Reshaping a minibinder for a DUF4180 domain

The surface our binder covers is a mostly helical patch, with adjoining loops, on a DUF4180 domain-containing protein from Alphaproteobacteria. It mixes hydrophobic, polar and charged residues, and our 86-residue minibinder faces it with a sheet of strands. Every structure and outcome here is predicted by computer and judged at the interface, not measured.

Target: MKVVELPKSGPLLSTEADAIDVIGSLYGEDADWIAIPVERMASDVWQLKTRLAGLFVQKLLNYRLHPAFIGDLSAEIAASDALRDYVRECNRRRDVLFVPTRAELDALL

Starting binder: GEKIKVTIEVRVFEKNGKKIYLFTFEFEFPDEGEVVEMFVFIDEDGEIEVRYYASNEEDYDEDVIDAAEELVEEFEDEIEEFVKEQ

In silico complex, binder last:
Amino acid sequence: MKVVELPKSGPLLSTEADAIDVIGSLYGEDADWIAIPVERMASDVWQLKTRLAGLFVQKLLNYRLHPAFIGDLSAEIAASDALRDYVRECNRRRDVLFVPTRAELDALL
Amino acid sequence: GEKIKVTIEVRVFEKNGKKIYLFTFEFEFPDEGEVVEMFVFIDEDGEIEVRYYASNEEDYDEDVIDAAEELVEEFEDEIEEFVKEQ
């Protein structure tokens, strides 16, 4: 399992076009997982009615690139039953992971 | 003749001073209810790498994947010519 990690600072990610940019930037890396600090995502991604999270994640999975979102979304989860359920379902399937730290990601892989 | 819908997009990246072209193919198979995306990387020297997945099904249909691969192969000459013209 090869993990590539995005830096915590950089342009905010939200759209399918942003997911394609991530895919292109990983050319030659042969990554299995992309670790994405939650601060790199635009905040409206976590409002699931926007469809941004689902479309962004699915685009990466279509490339067989598995996202792992690193960080604390407890405030967002507390505000949204839909997000809580989405995160639980992702972690149950383990093709998309939400974990607090990179070390916890590494322990699961 | 086929009822398959094809969408093709291209993006250009630079990596280590070299241009990399990413062609994204989306194939919609209405009879199966499947969407297959294929990603074709071609560099400015003409080297090709292809990757693909069935994107909207928990259980994929291998015949749909095979059909999408065949369609991309039919476009390979056009893709190479496009890149050489850039």
């Amino acid at each position: 399992m090869k993990v590539v990690e995005l830096p915590k600072s950089g342009p905010l990610l939200s759209t399918e076009a942003d997911a394609i940019d991530v895919i292109g930037s990983l050319y030659g890396e042969d990554a299995d997982w992309i670790a994405i600090p939650v601060e790199r995502m635009a905040s409206d991604v976590w409002q699931l009615k926007t469809r941004l999270a689902g479309l962004f994640v699915q685009k990466l999975l279509n490339y067989r690139l598995h996202p792992a979102f690193i960080g604390d979304l407890s405030a967002e989860i507390a505000a949204s039953d839909a997000l809580r359920d989405y995160v639980r379902e992702c972690n149950r399937r383990r093709d998309v992971l939400f974990v607090p730290t990179r070390a916890e990601l590494d322990a699961l892989l | 003749g086929e009822k398959i819908k094809v969408t093709i997009e291209v993006r250009v990246f630079e990596k280590n001073g070299k241009k990399i072209y990413l062609f994204t193919f989306e194939f919609e198979f209405p009879d199966e209810g499947e969407v297959v995306e294929m990603f074709v990387f071609i560099d400015e020297d003409g080297e090709i790498e292809v990757r693909y997945y069935a994107s909207n099904e928990e259980d994929y249909d291998e015949d749909v994947i095979d059909a999408a691969e065949e369609l991309v192969e039919e476009f390979e000459d056009e893709i190479e010519e496009f890149v050489k013209e850039q």

Mutations always belong to the binder. Each design is built on, and compared with, the current lead, which at first is the starting binder.

1. Would you expect K3N, F13H and I48V together to destabilise the complex? Yes, it is likely destabilised. The binder's loop positions 3 and 48 make no lasting target contact before or after. On strand 1, His13 lies against target Asp21 and Gly24, as phenylalanine did. But binder Arg11 loses its hydrogen bond to the target's Ala17 backbone, and packing on target Ile23 and Asn62 loosens, outweighing, it seems, a new salt bridge to target Arg64.

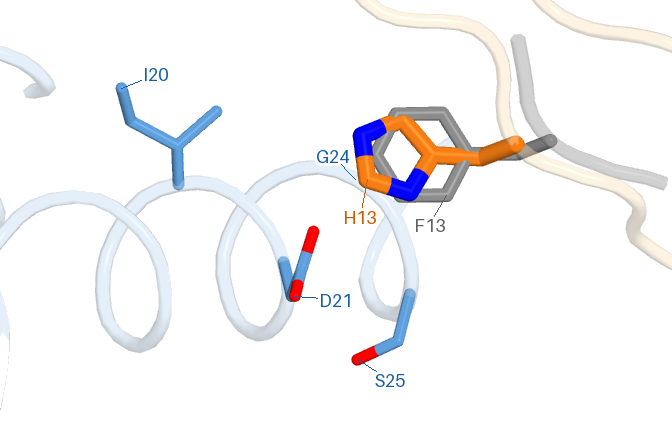
F13H beside target Ile20, Asp21, Gly24 and Ser25, with the old side chain gray, the new one orange and the target's residues blue. Throughout, dashed lines are the polar contacts of just the one model drawn; a bond that most other predictions lack is treated as absent in the text.

2. Should the E37R design bind worse than the current lead? Yes, far worse, by prediction. Binder Glu37, on strand 3, forms a salt bridge with target Lys59 and a hydrogen bond with target Asn62. With arginine, the binder cannot be placed reliably, plausibly because one positive charge now faces another.

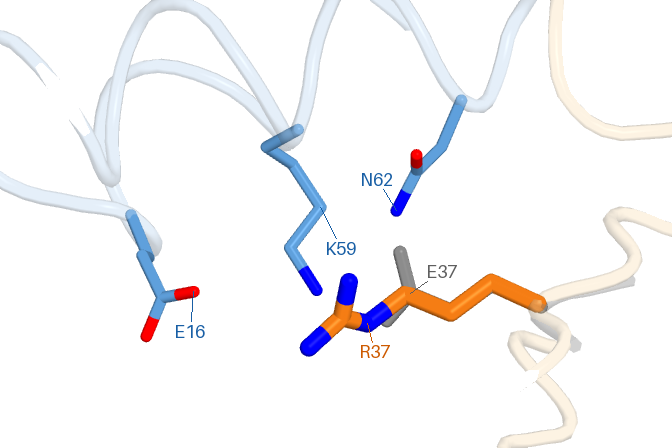
E37R, laid onto the earlier design's pose, with target Glu16, Lys59 and Asn62.

3. Is it true, as a colleague thinks, that R11V, F41I and E49L weaken predicted binding? Yes, greatly, and no trustworthy arrangement emerges. Valine cannot reproduce binder Arg11's salt bridge to target Asp21. Isoleucine replaces the strand 3 ring that rested on target Ile23, Gly24, Tyr27 and Tyr63, while the binder's loop residue Glu49 only grazed Tyr27. The first two look costlier, but we cannot separate them.

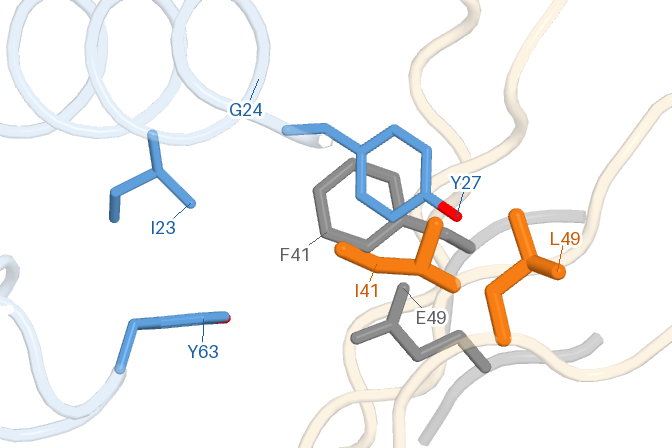
F41I and E49L with target Ile23, Gly24, Tyr27 and Tyr63.

4. What's the verdict on F13H alone? Very unfavorable: much weaker predicted binding. A smaller, more polar ring replaces the phenylalanine over target Asp21 and Gly24, and the binder's position becomes uncertain. The same mutation cost less in design 1, a difference the contacts do not explain.

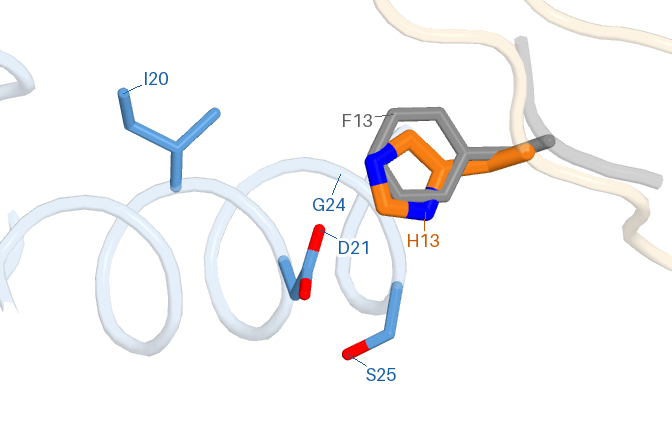
F13H with target Ile20, Asp21, Gly24 and Ser25.

5. Would you expect F13R to destabilise the complex? Yes, likely by a wide margin, with no dependable binding mode left. Arginine might seem a good partner for target Asp21. But glycine has no side chain, so target Gly24 offers a flat spot that a ring may cover better than a flexible, charged chain.

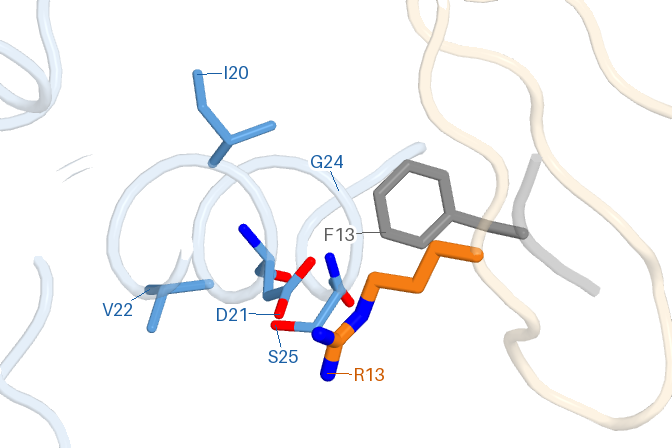
F13R with target Ile20, Asp21, Val22, Gly24 and Ser25.

6. As we decide what to keep, should R51L, Y52M and S55T make a worse binder? Yes, the prediction is worse. On binder strand 4, Arg51 lay against target Tyr63 and hydrogen-bonded to it; leucine holds no contact. Binder positions 52 and 55 are marginal before and after. Binder Glu37 and Phe39 also let go of target Asn62, suggesting a looser hold on that end of the patch.

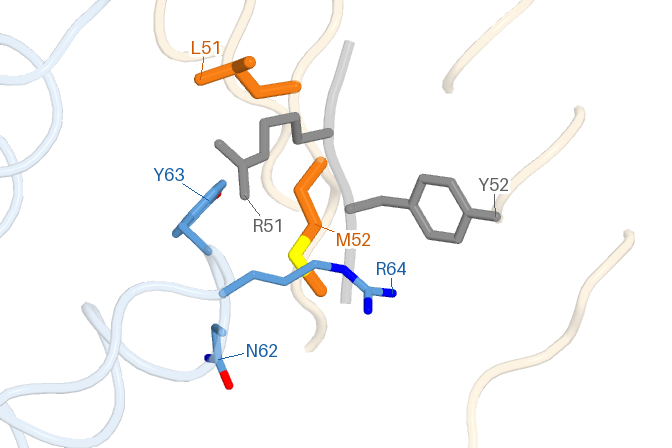
Y52M and R51L with target Asn62, Tyr63 and Arg64.

7. Is my colleague right that E37Q, Y53V and S55Y bind more poorly? Yes, according to the model. Binder Gln37 hydrogen-bonds to target Lys59 and Asn62 but, being neutral, forfeits the salt bridge. The binder's loop residue Tyr53 covered target Asn62, Tyr63 and Arg64; the smaller valine scarcely reaches them, and the new Tyr55 only brushes the surface. Either loss could matter.

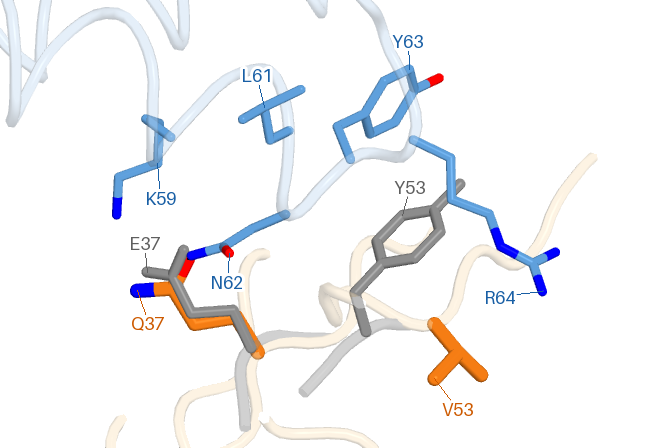
Y53V and E37Q with target Lys59, Leu61, Asn62, Tyr63 and Arg64.

8. How would you call F39M? Indifferent: no real change in predicted binding, so the current lead stays. On binder strand 3, methionine keeps phenylalanine's contacts with target Ile23 and Tyr63 and trades Asn62 for Ile20. Hydrogen bonds elsewhere come and go. This hydrophobic spot apparently does not require a ring.

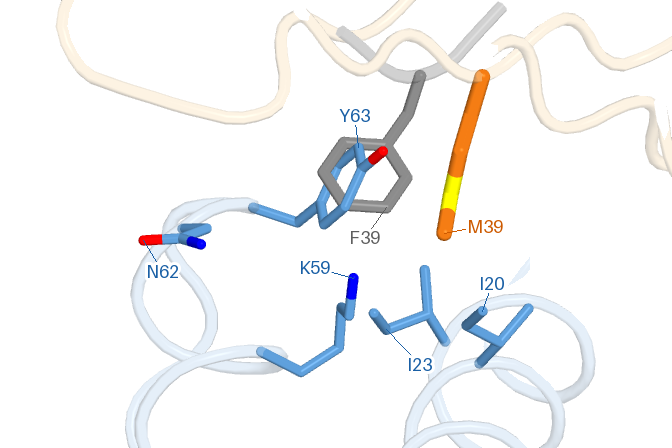
F39M with target Ile20, Ile23, Lys59, Asn62 and Tyr63.

9. Would F13Y, E37R and E49F destabilise the complex? Yes, likely severely, and the model settles on no credible fit. Tyrosine adds a hydroxyl to the ring over target Gly24, and phenylalanine adds bulk near target Tyr27. Since E37R was very damaging alone, we learn little about its companions.

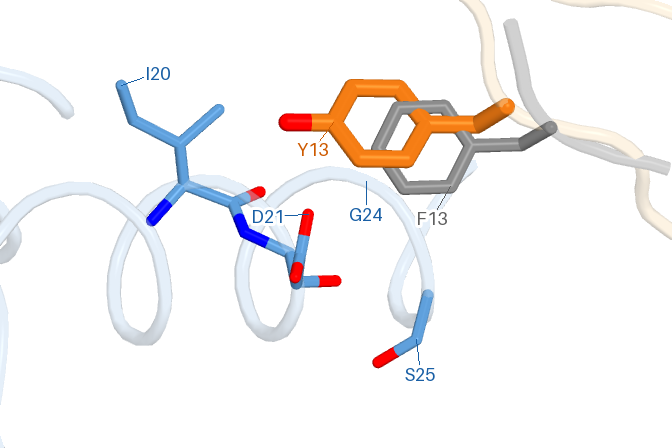
F13Y with target Ile20, Asp21, Gly24 and Ser25.

10. Should the design with R11H, F41Y and Y52H bind worse than the current lead? Yes, it is expected to. Binder His11 still touches target Ile20, but loses arginine's links to Asp21 and Ala17. Binder Tyr41 retains only target Tyr27 from phenylalanine's broad footprint, perhaps because its hydroxyl is awkward to bury. Binder position 52 remains peripheral.

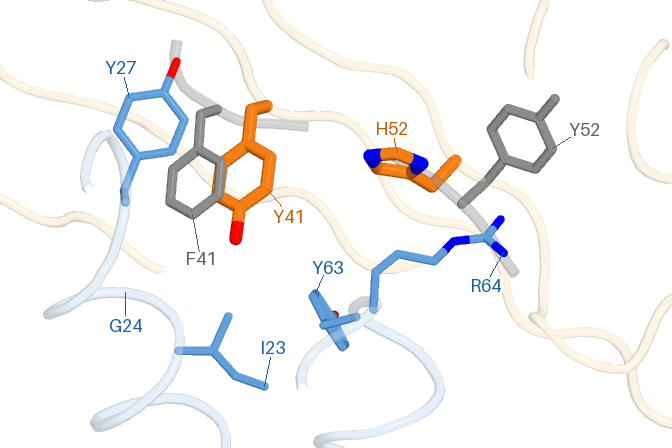
F41Y and Y52H with target Ile23, Gly24, Tyr27, Tyr63 and Arg64.

11. Do R11Q, F39Y and E58R weaken binding, as a colleague suspects? In the prediction, yes. Binder Gln11 gives up the salt bridge to target Asp21 and hardly meets Ile20. Binder Tyr39 hydrogen-bonds to target Asn62 but leaves Ile23. In a binder loop, Arg58 finds a new salt bridge with target Asp95, though it sits near the like charge of target Arg93. The new polar contacts apparently do not repay the losses.

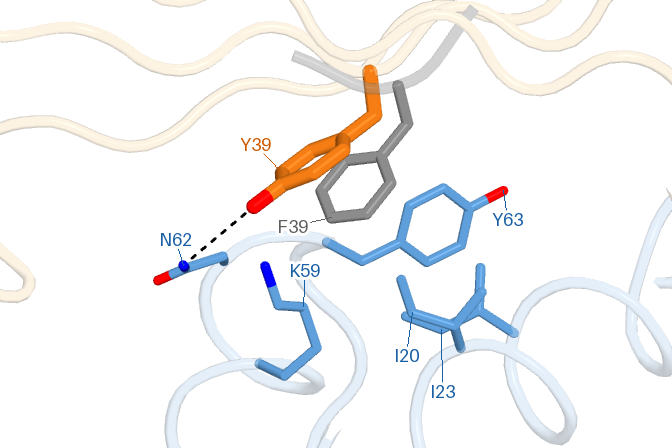
F39Y with target Ile20, Ile23, Lys59, Asn62 and Tyr63.

12. What's the verdict on F13H, I20V and F39L? Favorable: stronger predicted binding, and this design becomes the current lead. Binder Leu39 nestles against target Ile20, Ile23 and Tyr63, while binder His13 adds target Ser25 to Asp21 and Gly24. On strand 2, binder Val20 keeps isoleucine's contact with target Tyr27. Binder Glu37 shifts its hydrogen bonding from target Asn62 to Tyr63. Histidine was harmful alone, so its effect seems to depend on its neighbours, and no single mutation earns the credit.

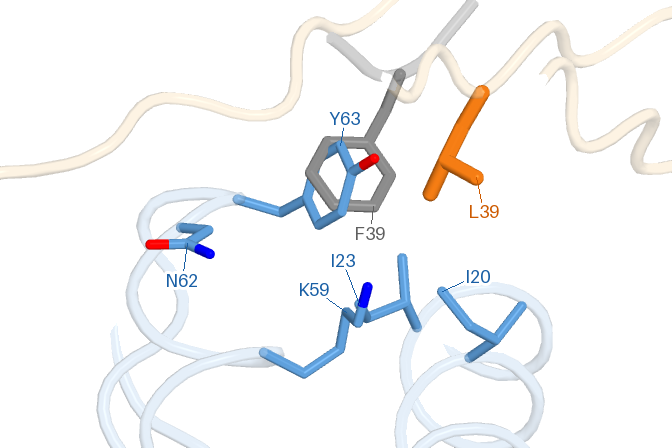
F39L with target Ile20, Ile23, Lys59, Asn62 and Tyr63.

13. Would you expect H13F, E37Q and Y52F to destabilise the new complex? Yes, likely by a lot. Binder Phe13 touches the same target residues as histidine, and position 52 stays marginal. Binder Gln37 hydrogen-bonds to target Lys59 but loses both the salt bridge and the bonds to target Tyr63, making it the likeliest cause.

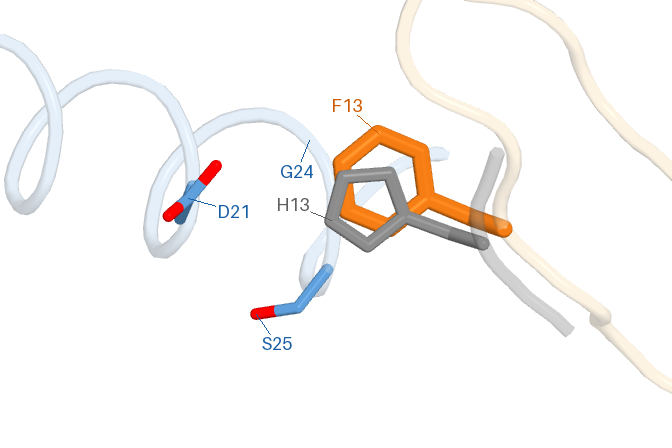
H13F with target Asp21, Gly24 and Ser25.

14. Should we expect worse binding from M38I, F41Y and Y53M? Yes, it is modelled as worse than the current lead. Binder Tyr41 exchanges packing on target Ile23 for a hydrogen bond to its backbone. Binder Met53 loses tyrosine's hold on target Asn62 and only skims Tyr63, while Ile38 drops a faint contact with that same target ring. Reduced packing may outweigh the added bond.

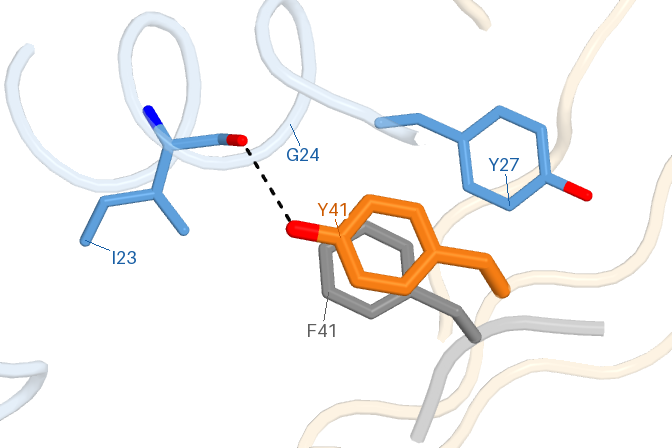
F41Y with target Ile23, Gly24 and Tyr27.

15. Is it true that L22V, E37L and A54H bind more poorly? Yes, much more poorly, the model says. Binder Leu37 rests on target Asn62 and Tyr63, but hydrocarbon cannot pair with the charge of target Lys59. Binder positions 22 and 54 touch only lightly either way, and binder Leu39 slips off target Ile20. Suspicion again falls on losing the glutamate.

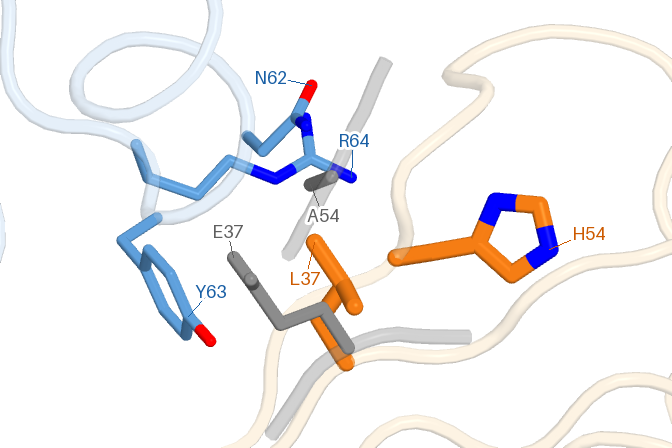
E37L and A54H, with the old binder laid onto the new pose, beside target Asn62, Tyr63 and Arg64.

16. Where do you stand on R11A, E37D and R51D? They are very unfavorable, with far weaker predicted binding and no convincing placement. Alanine removes the binder's salt bridge to target Asp21. Binder Asp37 keeps its charge but may be too short for target Lys59, and Asp51 replaces the arginine lying on target Tyr63. The blame cannot be divided.

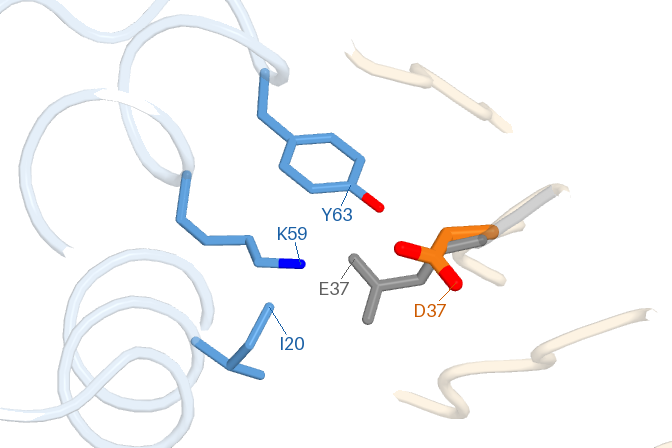
E37D, laid onto the earlier design's pose, with target Ile20, Lys59 and Tyr63.

17. Would you expect D43E to destabilise the complex? No, it is likely stabilised, and this design becomes the current lead. On binder strand 3, aspartate hardly reached target Tyr27. Glutamate, one carbon longer, both lies against it and hydrogen-bonds to it. The charge is unchanged, so reach probably explains the gain, which comes despite lost contacts with target Asn62 and Tyr63.

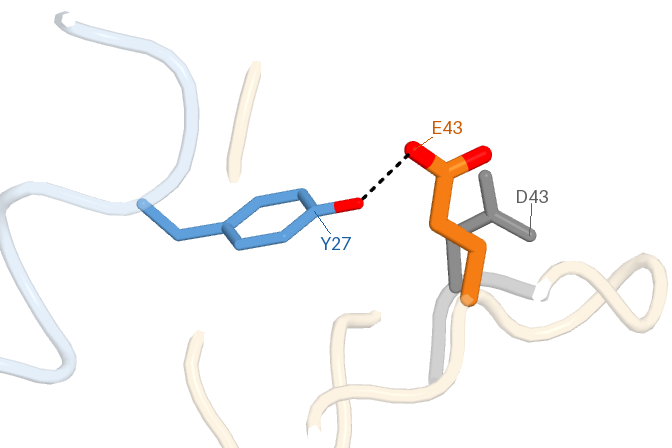
D43E with target Tyr27.

18. Should K15I, T24V and A54P bind worse than the current lead? No, they are predicted to bind better, and we keep them. On binder strand 1, Lys15 had a salt bridge to target Glu29 and a hydrogen bond to the Ser25 backbone; isoleucine instead packs against target Tyr27. Binder Val24, like threonine, just grazes target Ile20, and Pro54 gives up alanine's contact with target Tyr63. Binder Arg11 regains its bond to the target's Ala17 backbone. Hydrophobic cover for Tyr27 may be the benefit, though no design isolates it.

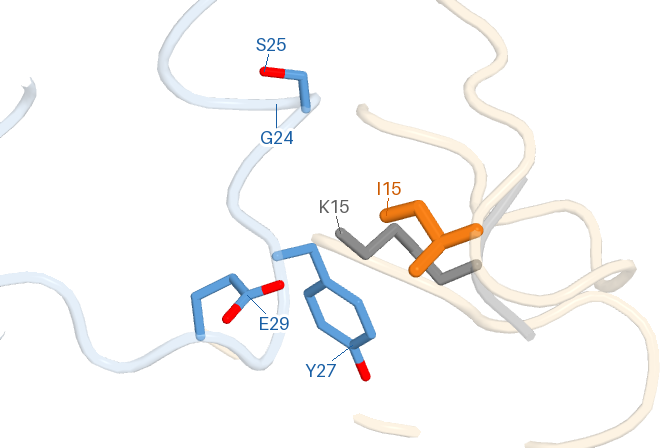
K15I with target Gly24, Ser25, Tyr27 and Glu29.

Design 18 is the best overall, carrying F13H, K15I, I20V, T24V, F39L, D43E and A54P. Its modelled interface is confident, and its predicted binding is far better than the starting binder's.

Final binder: GEKIKVTIEVRVHEINGKKVYLFVFEFEFPDEGEVVEMLVFIEEDGEIEVRYYPSNEEDYDEDVIDAAEELVEEFEDEIEEFVKEQ

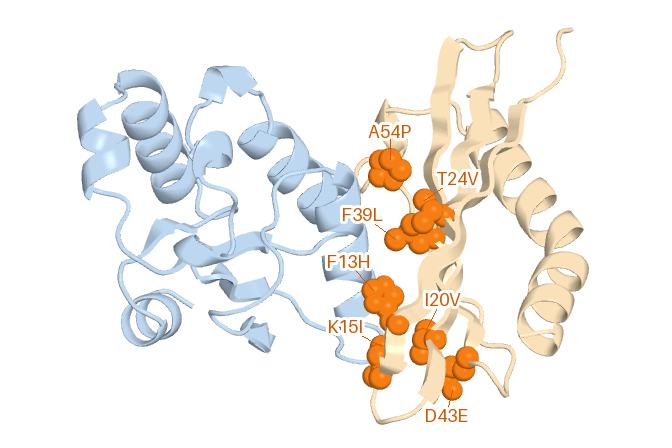
The whole final complex, with the target pale blue, the binder pale orange and side chains that differ from the start as orange spheres.

So what does this target want? The predictions favor charged anchors on the binder: Arg11 for target Asp21, and Glu37 for target Lys59. Every design replacing either fares worse, although only E37R is tested alone. They favor a hydrophobic side chain at binder position 39, with leucine meeting target Ile20 and Tyr63, and a ring at 13 over target Gly24, with histidine succeeding only alongside Val20 and Leu39. They also favor surrounding target Tyr27 with binder Ile15, Val20, Phe41 and a glutamate long enough to reach it from 43, while binder Tyr52 rests on target Tyr63.

The predictions argue against reversing or removing the anchors' charges, and against arginine at binder position 13. Less firmly, since these mutations come in groups, they discourage tyrosine at 39 or 41 and replacing binder Arg51 or Tyr53.